The surface covered by this nanobody was a patch on an AhpD-family alkylhydroperoxidase-like protein from the Bacteroidota/Chlorobiota group. It combined a helix end and its adjoining loop, a hydrophobic stretch of another helix, and a loop near the C-terminus, with several lysines and arginines scattered among them.

Target sequence: MVTINSFPNEAGLNKKNKSYLEYFNKRLGRTPNLLVTMMHSDQALSTYYTFHSRKTSLSKREIEAITLTVSQHNGAMYCLSAHTMIAKLNGFSDENILELRRASASFDSKLEALVKLAVYLARHTNSIDNSLLDNFFAAGYTKEHLIDMLQVIGDTVITNITGRVFQIPIDYPPAKELW

Starting nanobody: QVQLVESGGGLVQAGGSLRLSCAVSGRTSSVLAVGWFRQAPGKEREFVATIILSWNKTLYADSVKGRFTISRDTAKNMVFLQMNSLKIEDTALYYCAVITSLDIEDLEDPDEYAYWGQGTQVTVSS

This is the structural model for those sequences.
């Protein structure tokens, strides 16, 4: 059986991937397991991280809300664990985070509209719900926010699937299981 | 929002040991890392050690590796610095400090640390 969750050999990494190891070690003291996994490809991490670091109209809190909602829908425990930590750093309580994972935000009506649309889009790739779109715009969001939200959903799906396929060991405090 | 109180400083002979404590209170859920820095008279603040709380990763200045150990007590929101084999050059005012953001460049840079304690004096005599 192929050992799918092995990490790439550091000696075999190209210059760009070695630079990312140094970069994350300086900033975080380590490189997260998901990002090390992307180093199996010579190009994947650099392309992904450039995209992930993109300028956006959404706040850090809005990005975390979408990410937690979509990650719960996809059952992605690695991403749920990482983003629970990040959401706390951005001011969400434990109770807020559990709500967001259930695609709800009773504490913030604008975030409620955001996560309801996000979970719908994650579930229904072949359909549009005009009432959820109307609620999103009525909450004060724009078409710019909608495009940027779609990029967050796509970003989240990349990491959710990567974590599942490679069976990546969780290297964050583990998120609570909700199923 | 985060408050820090150091304790455990004092006078110790060279070769001796001392354990510093940092009590962390306030918005402790937003703390990413707790670090120790030191400042001798007339010198700049120098990195000693840091612990990244989410995965217990520790980082040490070269001058203290093998002699100092940083650790934590999660239940009490305490971080400790165990200092063994103390040298006269370890004499300094020791501060604990916290990082509260992932927007950091260098864990050893004091400018990355948002909140600081008042410090505890460590004096090592010959």
């Amino acid at each position: 059986m192929v050992t799918i969750n092995s990490f790439p050999n550091e000696a075999g990494l190209n210059k760009k991937n070695k630079s990312y190891l140094e970069y994350f070690n300086k900033r975080l003291g380590r490189t997260p397991n998901l990002l090390v996994t992307m180093m199996h490809s010579d190009q994947a991490l650099s392309t992904y991280y450039t995209f992930h670091s993109r300028k956006t109209s959404l706040s850090k809190r809005e990005i975390e809300a979408i990410t937690l909602t979509v990650s719960q829908h996809n059952g992605a425990m690695y991403c749920l664990s990482a983003h629970t930590m990040i959401a706390k750093l951005n001011g969400f309580s434990d109770e807020n985070i559990l709500e967001l994972r259930r695609a709800s935000a009773s504490f913030d009506s604008k975030l409620e509209a955001l996560v309801k649309l996000a979970v719908y889009l994650a579930r229904h790739t072949n359909s549009i719900d005009n009432s959820l779109l109307d609620n999103f715009f009525a909450a004060g969001y724009t078409k710019e926010h909608l495009i940027d939200m779609l990029q967050v959903i796509g970003d989240t799906v990349i990491t959710n699937i990567t974590g599942r396929v490679f069976q990546i060991p969780i290297d964050y405090p583990p998120a609570k299981e909700l199923w | 929002q985060v408050q820090l109180v150091e304790s455990g400083g004092g006078l110790v002979q060279a070769g001796g040991s001392l354990r510093l404590s940092c009590a962390v209170s306030g918005r402790t859920s937003s703390v990413l890392a707790v670090g120790w820095f030191r400042q001798a008279p007339g010198k700049e603040r120098e990195f000693v050690a840091t612990i990244i709380l989410s995965w217990n990763k520790t980082l040490y200045a070269d001058s203290v590796k093998g002699r100092f150990t940083i650790s934590r007590d999660t239940a009490k929101n305490m971080v400790f610095l165990q200092m063994n084999s103390l040298k006269i050059e370890d004499t300094a005012l020791y501060y604990c400090a916290v990082i509260t953001s992932l927007d950091i460049e260098d864990l050893e840079d004091p400018d990355e640390y948002a909140y600081w304690g008042q410090g505890t004096q460590v004096t090592v005599s010959s």

Residues are numbered sequentially along each chain, without an antibody numbering scheme. Every structure here, and every gain, loss or tie, was computed rather than measured. Each design was made from the running best and compared with it.

The first design, L32Y in CDR1, ranked higher than the start. The binder's Leu32 had only grazed target Met85 and Leu89. Tyrosine packed against both and hydrogen-bonded to the backbone of target Leu28, while binder Ile52 shifted its contact from Leu28 to Gly29. A longer ring with a polar tip seemed to suit a spot where hydrophobic side chains lay beside accessible backbone. This became the running best.

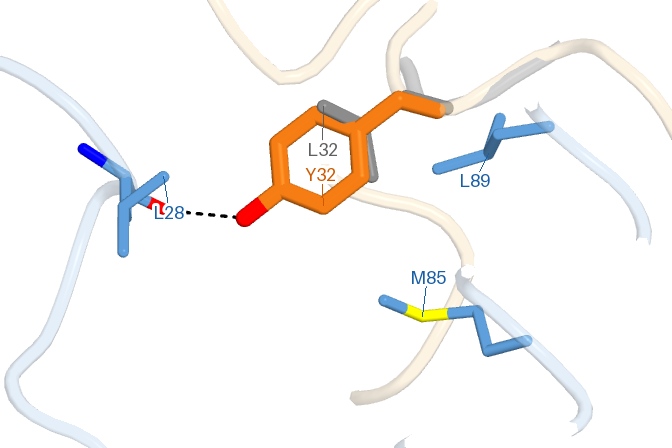
L32Y near target Leu28, Met85 and Leu89, with the old side chain in gray, the new one in orange and target residues in blue. Here and below, any dashes link polar atoms that lie close in one sampled model; only those that persist from model to model count as bonds in the text.

E105L, in CDR3, was strongly disfavored by the calculation. Binder Glu105 had rested against target Arg27, and with leucine there the complex could not be modelled with confidence. Replacing an acid with a hydrophobic group beside an arginine was a plausible cause, though no reliable structure showed it. Glutamate stayed.

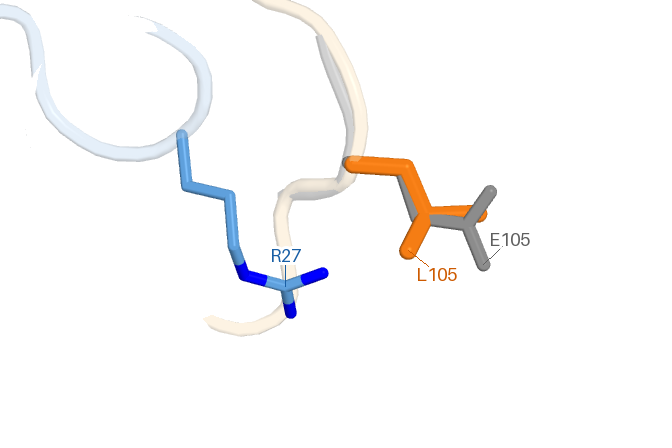
E105L beside target Arg27.

The pair R27H and E105D ranked lower and was dropped. The binder's own Arg27, in CDR1, had hydrogen-bonded to the backbone of target Gly91, whereas the shorter histidine made no consistent contact. Binder Asp105 formed a salt bridge with the target's Arg27. The lost CDR1 bond may have outweighed that gain, but the edits were not separated.

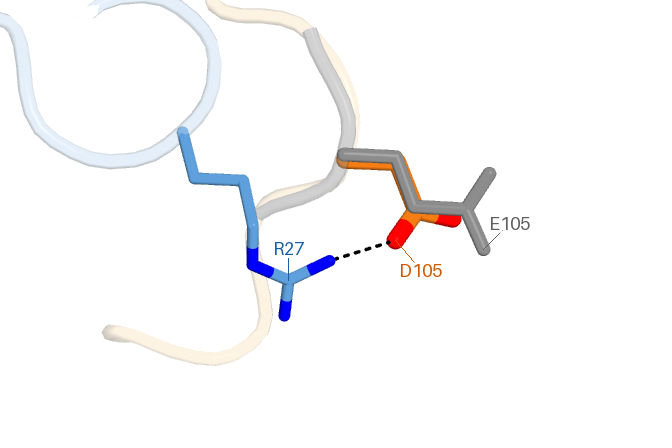
E105D beside target Arg27.

The calculation favored W55F in CDR2 together with I104A in CDR3. Binder Trp55 had lain against target Arg30, Asp171 and Tyr172, and phenylalanine traded the Asp171 contact for hydrophobic Met85. Ala104 gave up isoleucine's packing on target Arg27 but kept the hydrogen bond to that residue's backbone. Binder Leu102 also gained a backbone hydrogen bond with Arg27, and Tyr32 now packed on target Leu28. Smaller side chains may have let the loops settle closer. Both edits entered the running best.

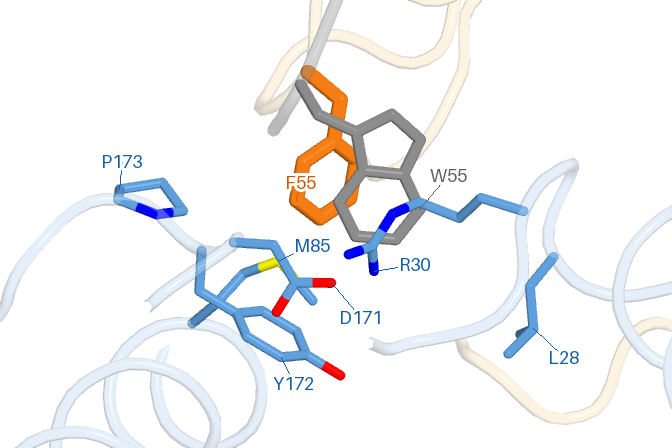
W55F among target Arg30, Met85, Asp171 and Tyr172.

Going back with F55W ranked lower. Tryptophan again lay against target Asp171 instead of Met85, this time hydrogen-bonding to its backbone. Binder Leu102 picked up Met85, but Ile52 lost target Gly29. Because Ala104 was still present, this reversal isolated a preference for phenylalanine, perhaps for its compact fit against Met85. Phe55 was retained.

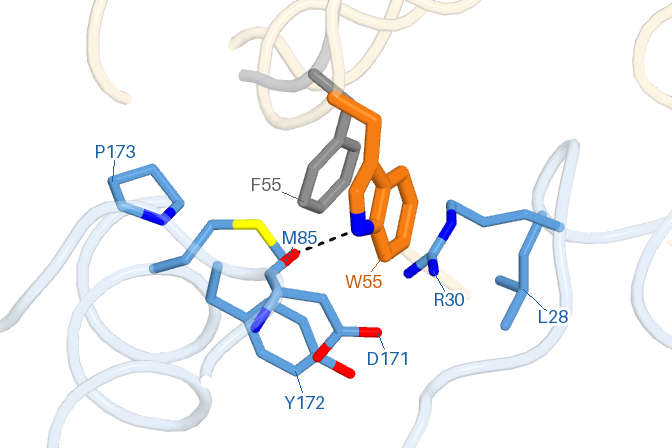
F55W among target Arg30, Met85, Asp171 and Tyr172.

With S54L in CDR2, the design ranked far lower. Binder Ser54 had sat against target Pro173, and the leucine variant yielded no trustworthy binding mode. Its branched shape may have fitted poorly, but there were no dependable contacts to confirm that. The edit was discarded.

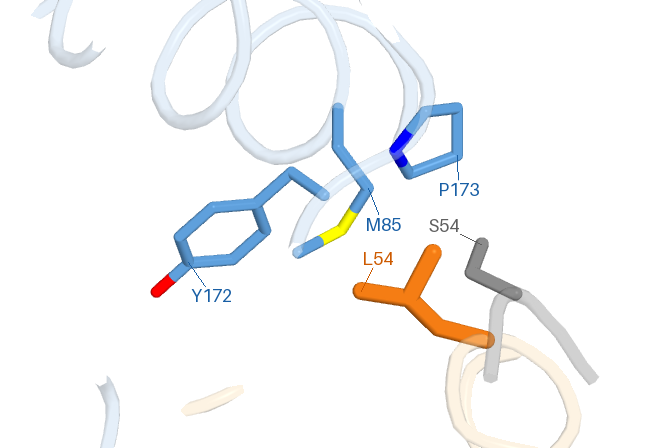
S54L near target Met85, Tyr172 and Pro173.

S30D in CDR1 was disfavored by the calculation and left behind. Binder Ser30 had been in marginal contact with target Lys88 and Leu89. Aspartate was just as loosely engaged, also brushing Gly91, and formed no salt bridge with the lysine. The contacts did little to explain the drop, although an unpaired charge beside a leucine could be costly.

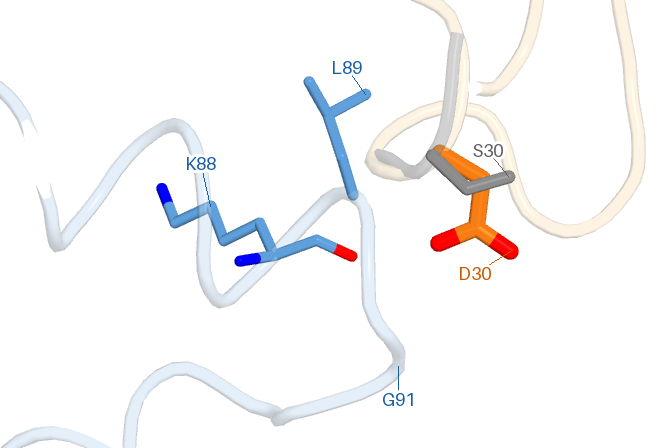
S30D near target Lys88, Leu89 and Gly91.

S54Y ranked higher. Where binder Ser54 had reached only target Pro173, tyrosine covered Met85 and Leu89 as well. Binder Lys57 also gained packing on target Gly29, and Leu102 on Leu28. Aromatic rings often pack well against proline and methionine, and since leucine had fared badly here, the flat shape and reach probably mattered more than hydrophobicity alone. This design became the running best.

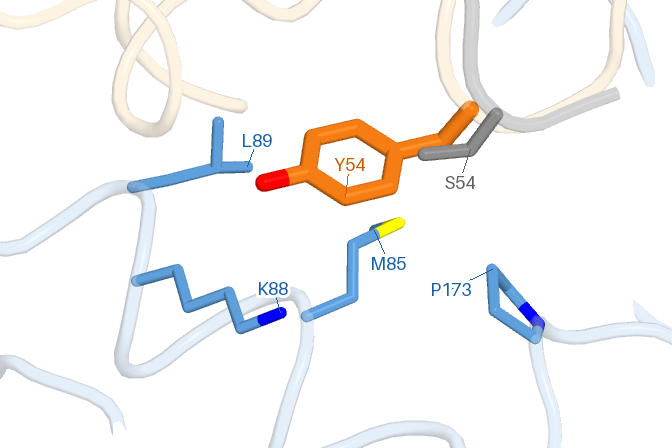
S54Y with target Met85, Lys88, Leu89 and Pro173.

S101N in CDR3 left the ranking about where it was. Binder Ser101 had only skimmed target Lys60, and asparagine found no stable partner. Binder Leu102 lost its contact with target Leu28, at no evident cost. Position 101 looked peripheral, and serine was kept.

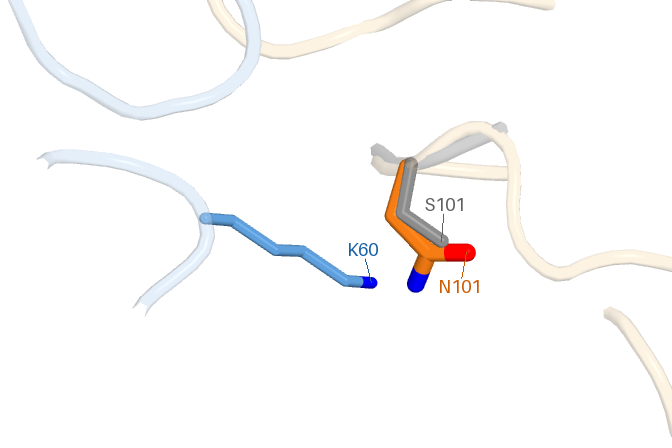
S101N near target Lys60.

Combining S29D in CDR1 with L107P in CDR3 was heavily disfavored by the calculation. Binder Ser29 had hardly met target Lys88 and Leu89, while Leu107 had packed on target Arg27 and Leu28 and made a backbone-to-backbone hydrogen bond with Lys26. The variant had no reliable placement on the target. Proline lacks a backbone NH and restricts loop shape, making it the likelier suspect, but the aspartate could not be cleared. Neither edit was carried forward.

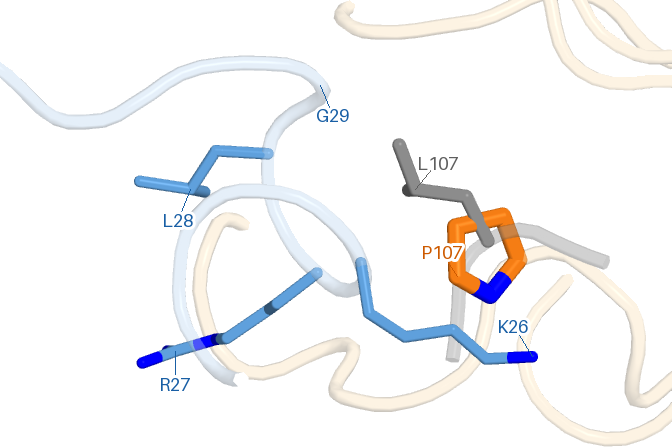
L107P beside target Lys26, Arg27, Leu28 and Gly29.

L102V in CDR3 ranked much lower. Valine preserved binder Leu102's backbone hydrogen bond with target Arg27 and its packing on Ile86 and Leu89, but fell short of Leu28. Other contacts went too: binder Ser30 with target Leu89, Tyr32's packing on Leu28, and Lys57's hydrogen bond to the Gly29 backbone. A new salt bridge from binder Asp106 to target Lys26 did not compensate. Leucine's length apparently helped seat the wider interface, and it stayed.

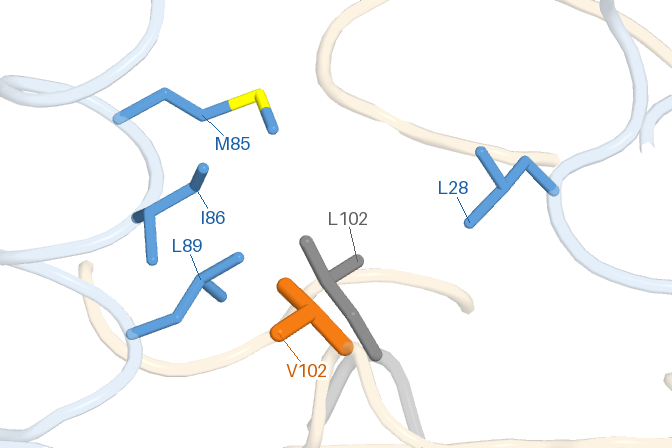
L102V among target Leu28, Met85, Ile86 and Leu89.

The calculation strongly disfavored F55Y. Tyrosine kept binder Phe55's packing on target Arg30, Met85 and Tyr172 and added a hydrogen bond to Arg30. Yet the binder lost the same Ser30, Tyr32 and Lys57 contacts as with L102V. Accommodating the hydroxyl may have nudged the nanobody out of position. As with tryptophan, a larger ring offering a hydrogen bond did not displace phenylalanine.

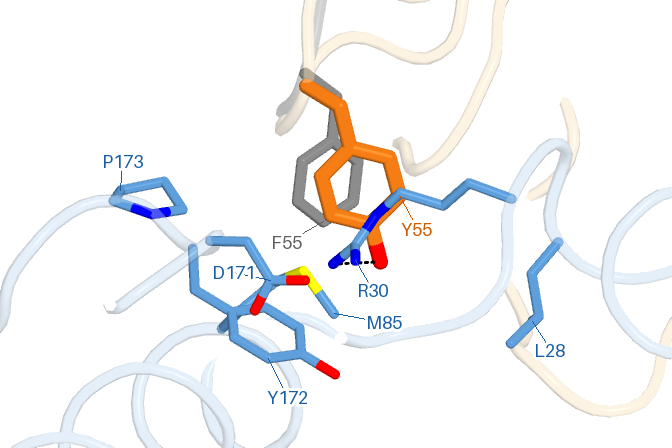
F55Y among target Arg30, Met85, Asp171 and Tyr172.

For Y32H, the ranking fell sharply. Binder Tyr32 had hydrogen-bonded to the target Leu28 backbone and packed on Leu28, Met85 and Leu89, whereas histidine merely brushed target Arg27, Leu28 and Leu89. Binder Ile52 slid from Gly29 back to Leu28, Ser30 lost Leu89, and Lys57 lost its hydrogen bond. Like the original leucine, histidine seemed too short to span this site, so tyrosine remained.

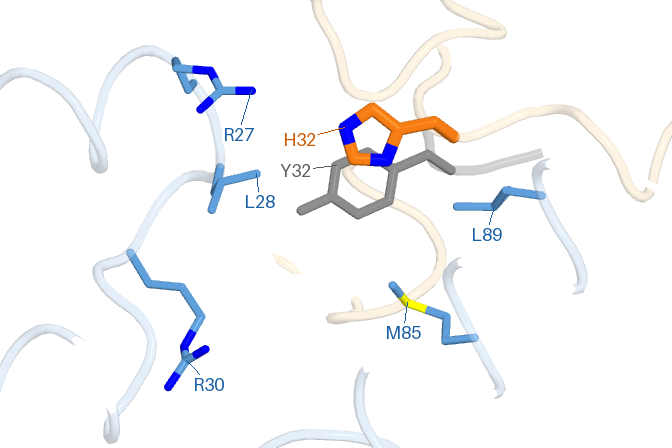
Y32H near target Arg27, Leu28, Met85 and Leu89.

K57L in CDR2 was neither favored nor disfavored to any clear degree. Binder Lys57 had lain along target Gly29 and hydrogen-bonded to its backbone, and leucine packed on neighboring Arg30 instead. Nonpolar contact could apparently stand in for the charge and the hydrogen bond. With nothing gained, the running best kept lysine.

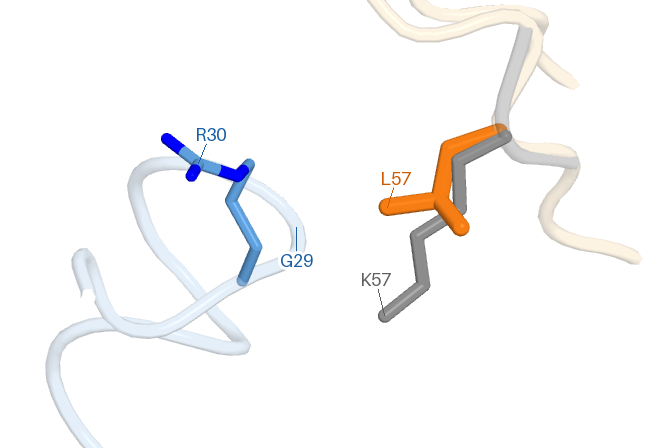
K57L beside target Gly29 and Arg30.

K57S ranked far lower and was set aside. Serine scarcely reached target Gly29 and offered nothing in place of lysine's contacts. Binder Ser30, Ile52 and Leu102 also lost their packing on target Leu89, Gly29 and Leu28, respectively. Taken with the leucine result, this suggested that position 57 needed enough side chain to lean on the target loop.

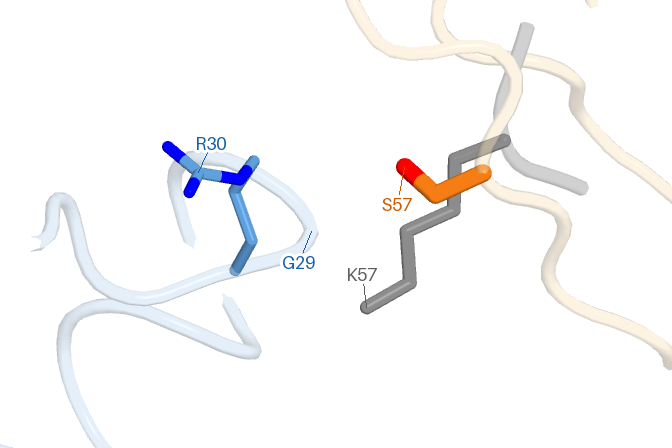
K57S beside target Gly29 and Arg30.

E105D with D106S, both in CDR3, ranked about level with the running best. Binder Glu105 had by now been only lightly touching target Lys26 and Arg27. Aspartate formed a salt bridge with Arg27, and Ser106 packed on Lys26 as Asp106 had. Binder Leu102 gained target Met85 but lost its backbone hydrogen bond with Arg27, so the changes may have cancelled. The pair was not adopted, though its neutrality hinted that R27H had caused the earlier drop seen with E105D.

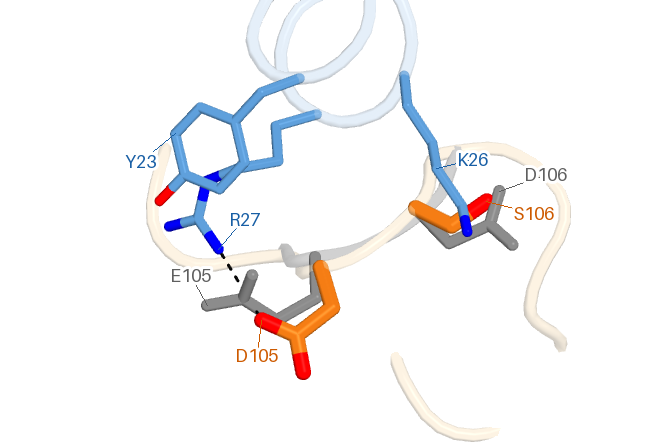
E105D and D106S near target Tyr23, Lys26 and Arg27.

F55L in CDR2 plus L107F in CDR3 was disfavored by a wide margin. No convincing complex emerged to replace binder Phe55's packing on target Arg30, Met85 and Tyr172 or Leu107's hold on Lys26, Arg27 and Leu28. Losing the ring at one site, crowding the other, or both could have been responsible. Both edits were dropped.

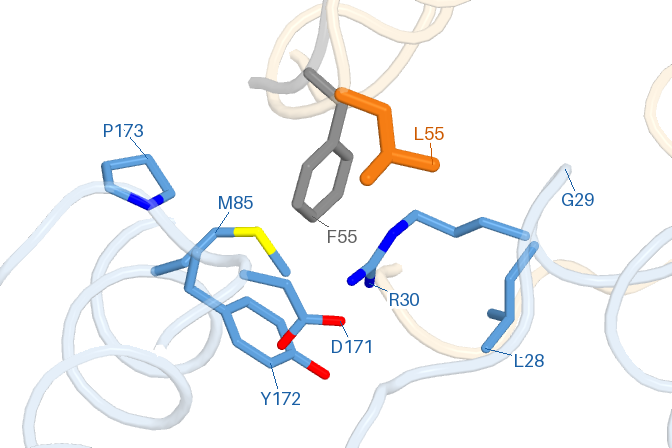
F55L, laid onto the earlier design's pose, near target Arg30, Met85 and Tyr172.

Y54V ranked far below the running best. Valine still touched target Met85 and Pro173 but could not reach Leu89 as binder Tyr54 had. Binder Ser30 also lost target Leu89, Tyr32 lost Met85, and Leu102 lost Leu28. The ring seemed to support a shared hydrophobic cluster in a way that serine, leucine and valine had not, and Tyr54 stayed.

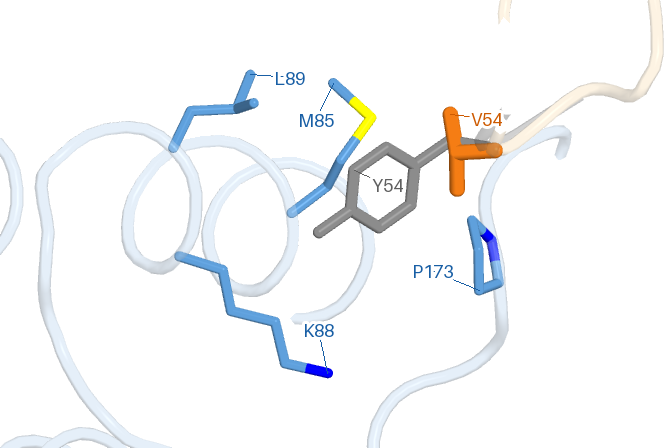
Y54V with target Met85, Lys88, Leu89 and Pro173.

The overall best was therefore the design that added S54Y to L32Y, W55F and I104A. It ranked far higher than the start, and its interface was predicted with confidence.

Final nanobody: QVQLVESGGGLVQAGGSLRLSCAVSGRTSSVYAVGWFRQAPGKEREFVATIILYFNKTLYADSVKGRFTISRDTAKNMVFLQMNSLKIEDTALYYCAVITSLDAEDLEDPDEYAYWGQGTQVTVSS

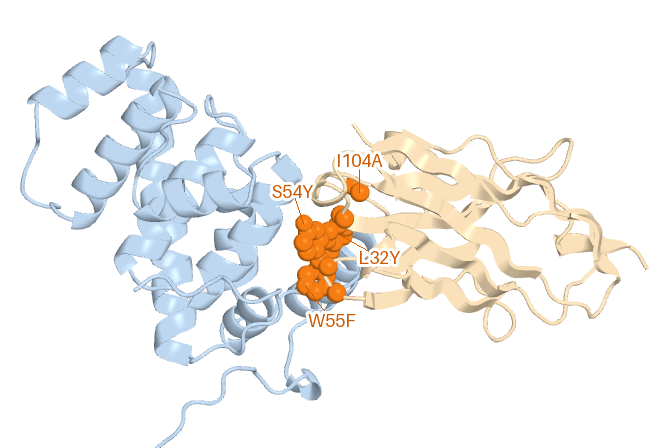
The final complex, with the target in pale blue, the binder in pale orange and side chains that differ from the start as orange spheres.

Against this target, the predictions favored close coverage of the hydrophobic surface formed by Leu28, Met85, Ile86, Leu89 and Pro173. On the binder, that meant tyrosine at 32 to combine packing with a backbone hydrogen bond, tyrosine at 54 to span from Pro173 to Leu89, and leucine at 102 for its reach. Position 55 did best with plain phenylalanine against target Arg30, Met85 and Tyr172. Position 57 needed a reasonably large side chain, either lysine or leucine.

Around that core, the modelled interface used binder Leu102, Ala104 and Leu107 for backbone hydrogen bonds with target Lys26 and Arg27. Binder Arg27 bonded to the target Gly91 backbone, and Asp103 paired with Lys60, although that pairing was never tested. The predictions favored keeping an acid at 105 and tolerated modest polar swaps at 101 and, alongside E105D, at 106.

They argued against shortening the side chains at 32, 54, 57 or 102, enlarging the ring at 55, or placing aspartate at 30 or leucine at 54 or 105. Replacing Leu107 looked risky, though it was only tried alongside other edits. An extra hydrogen bond or salt bridge was not enough to raise the ranking when the surrounding contacts loosened.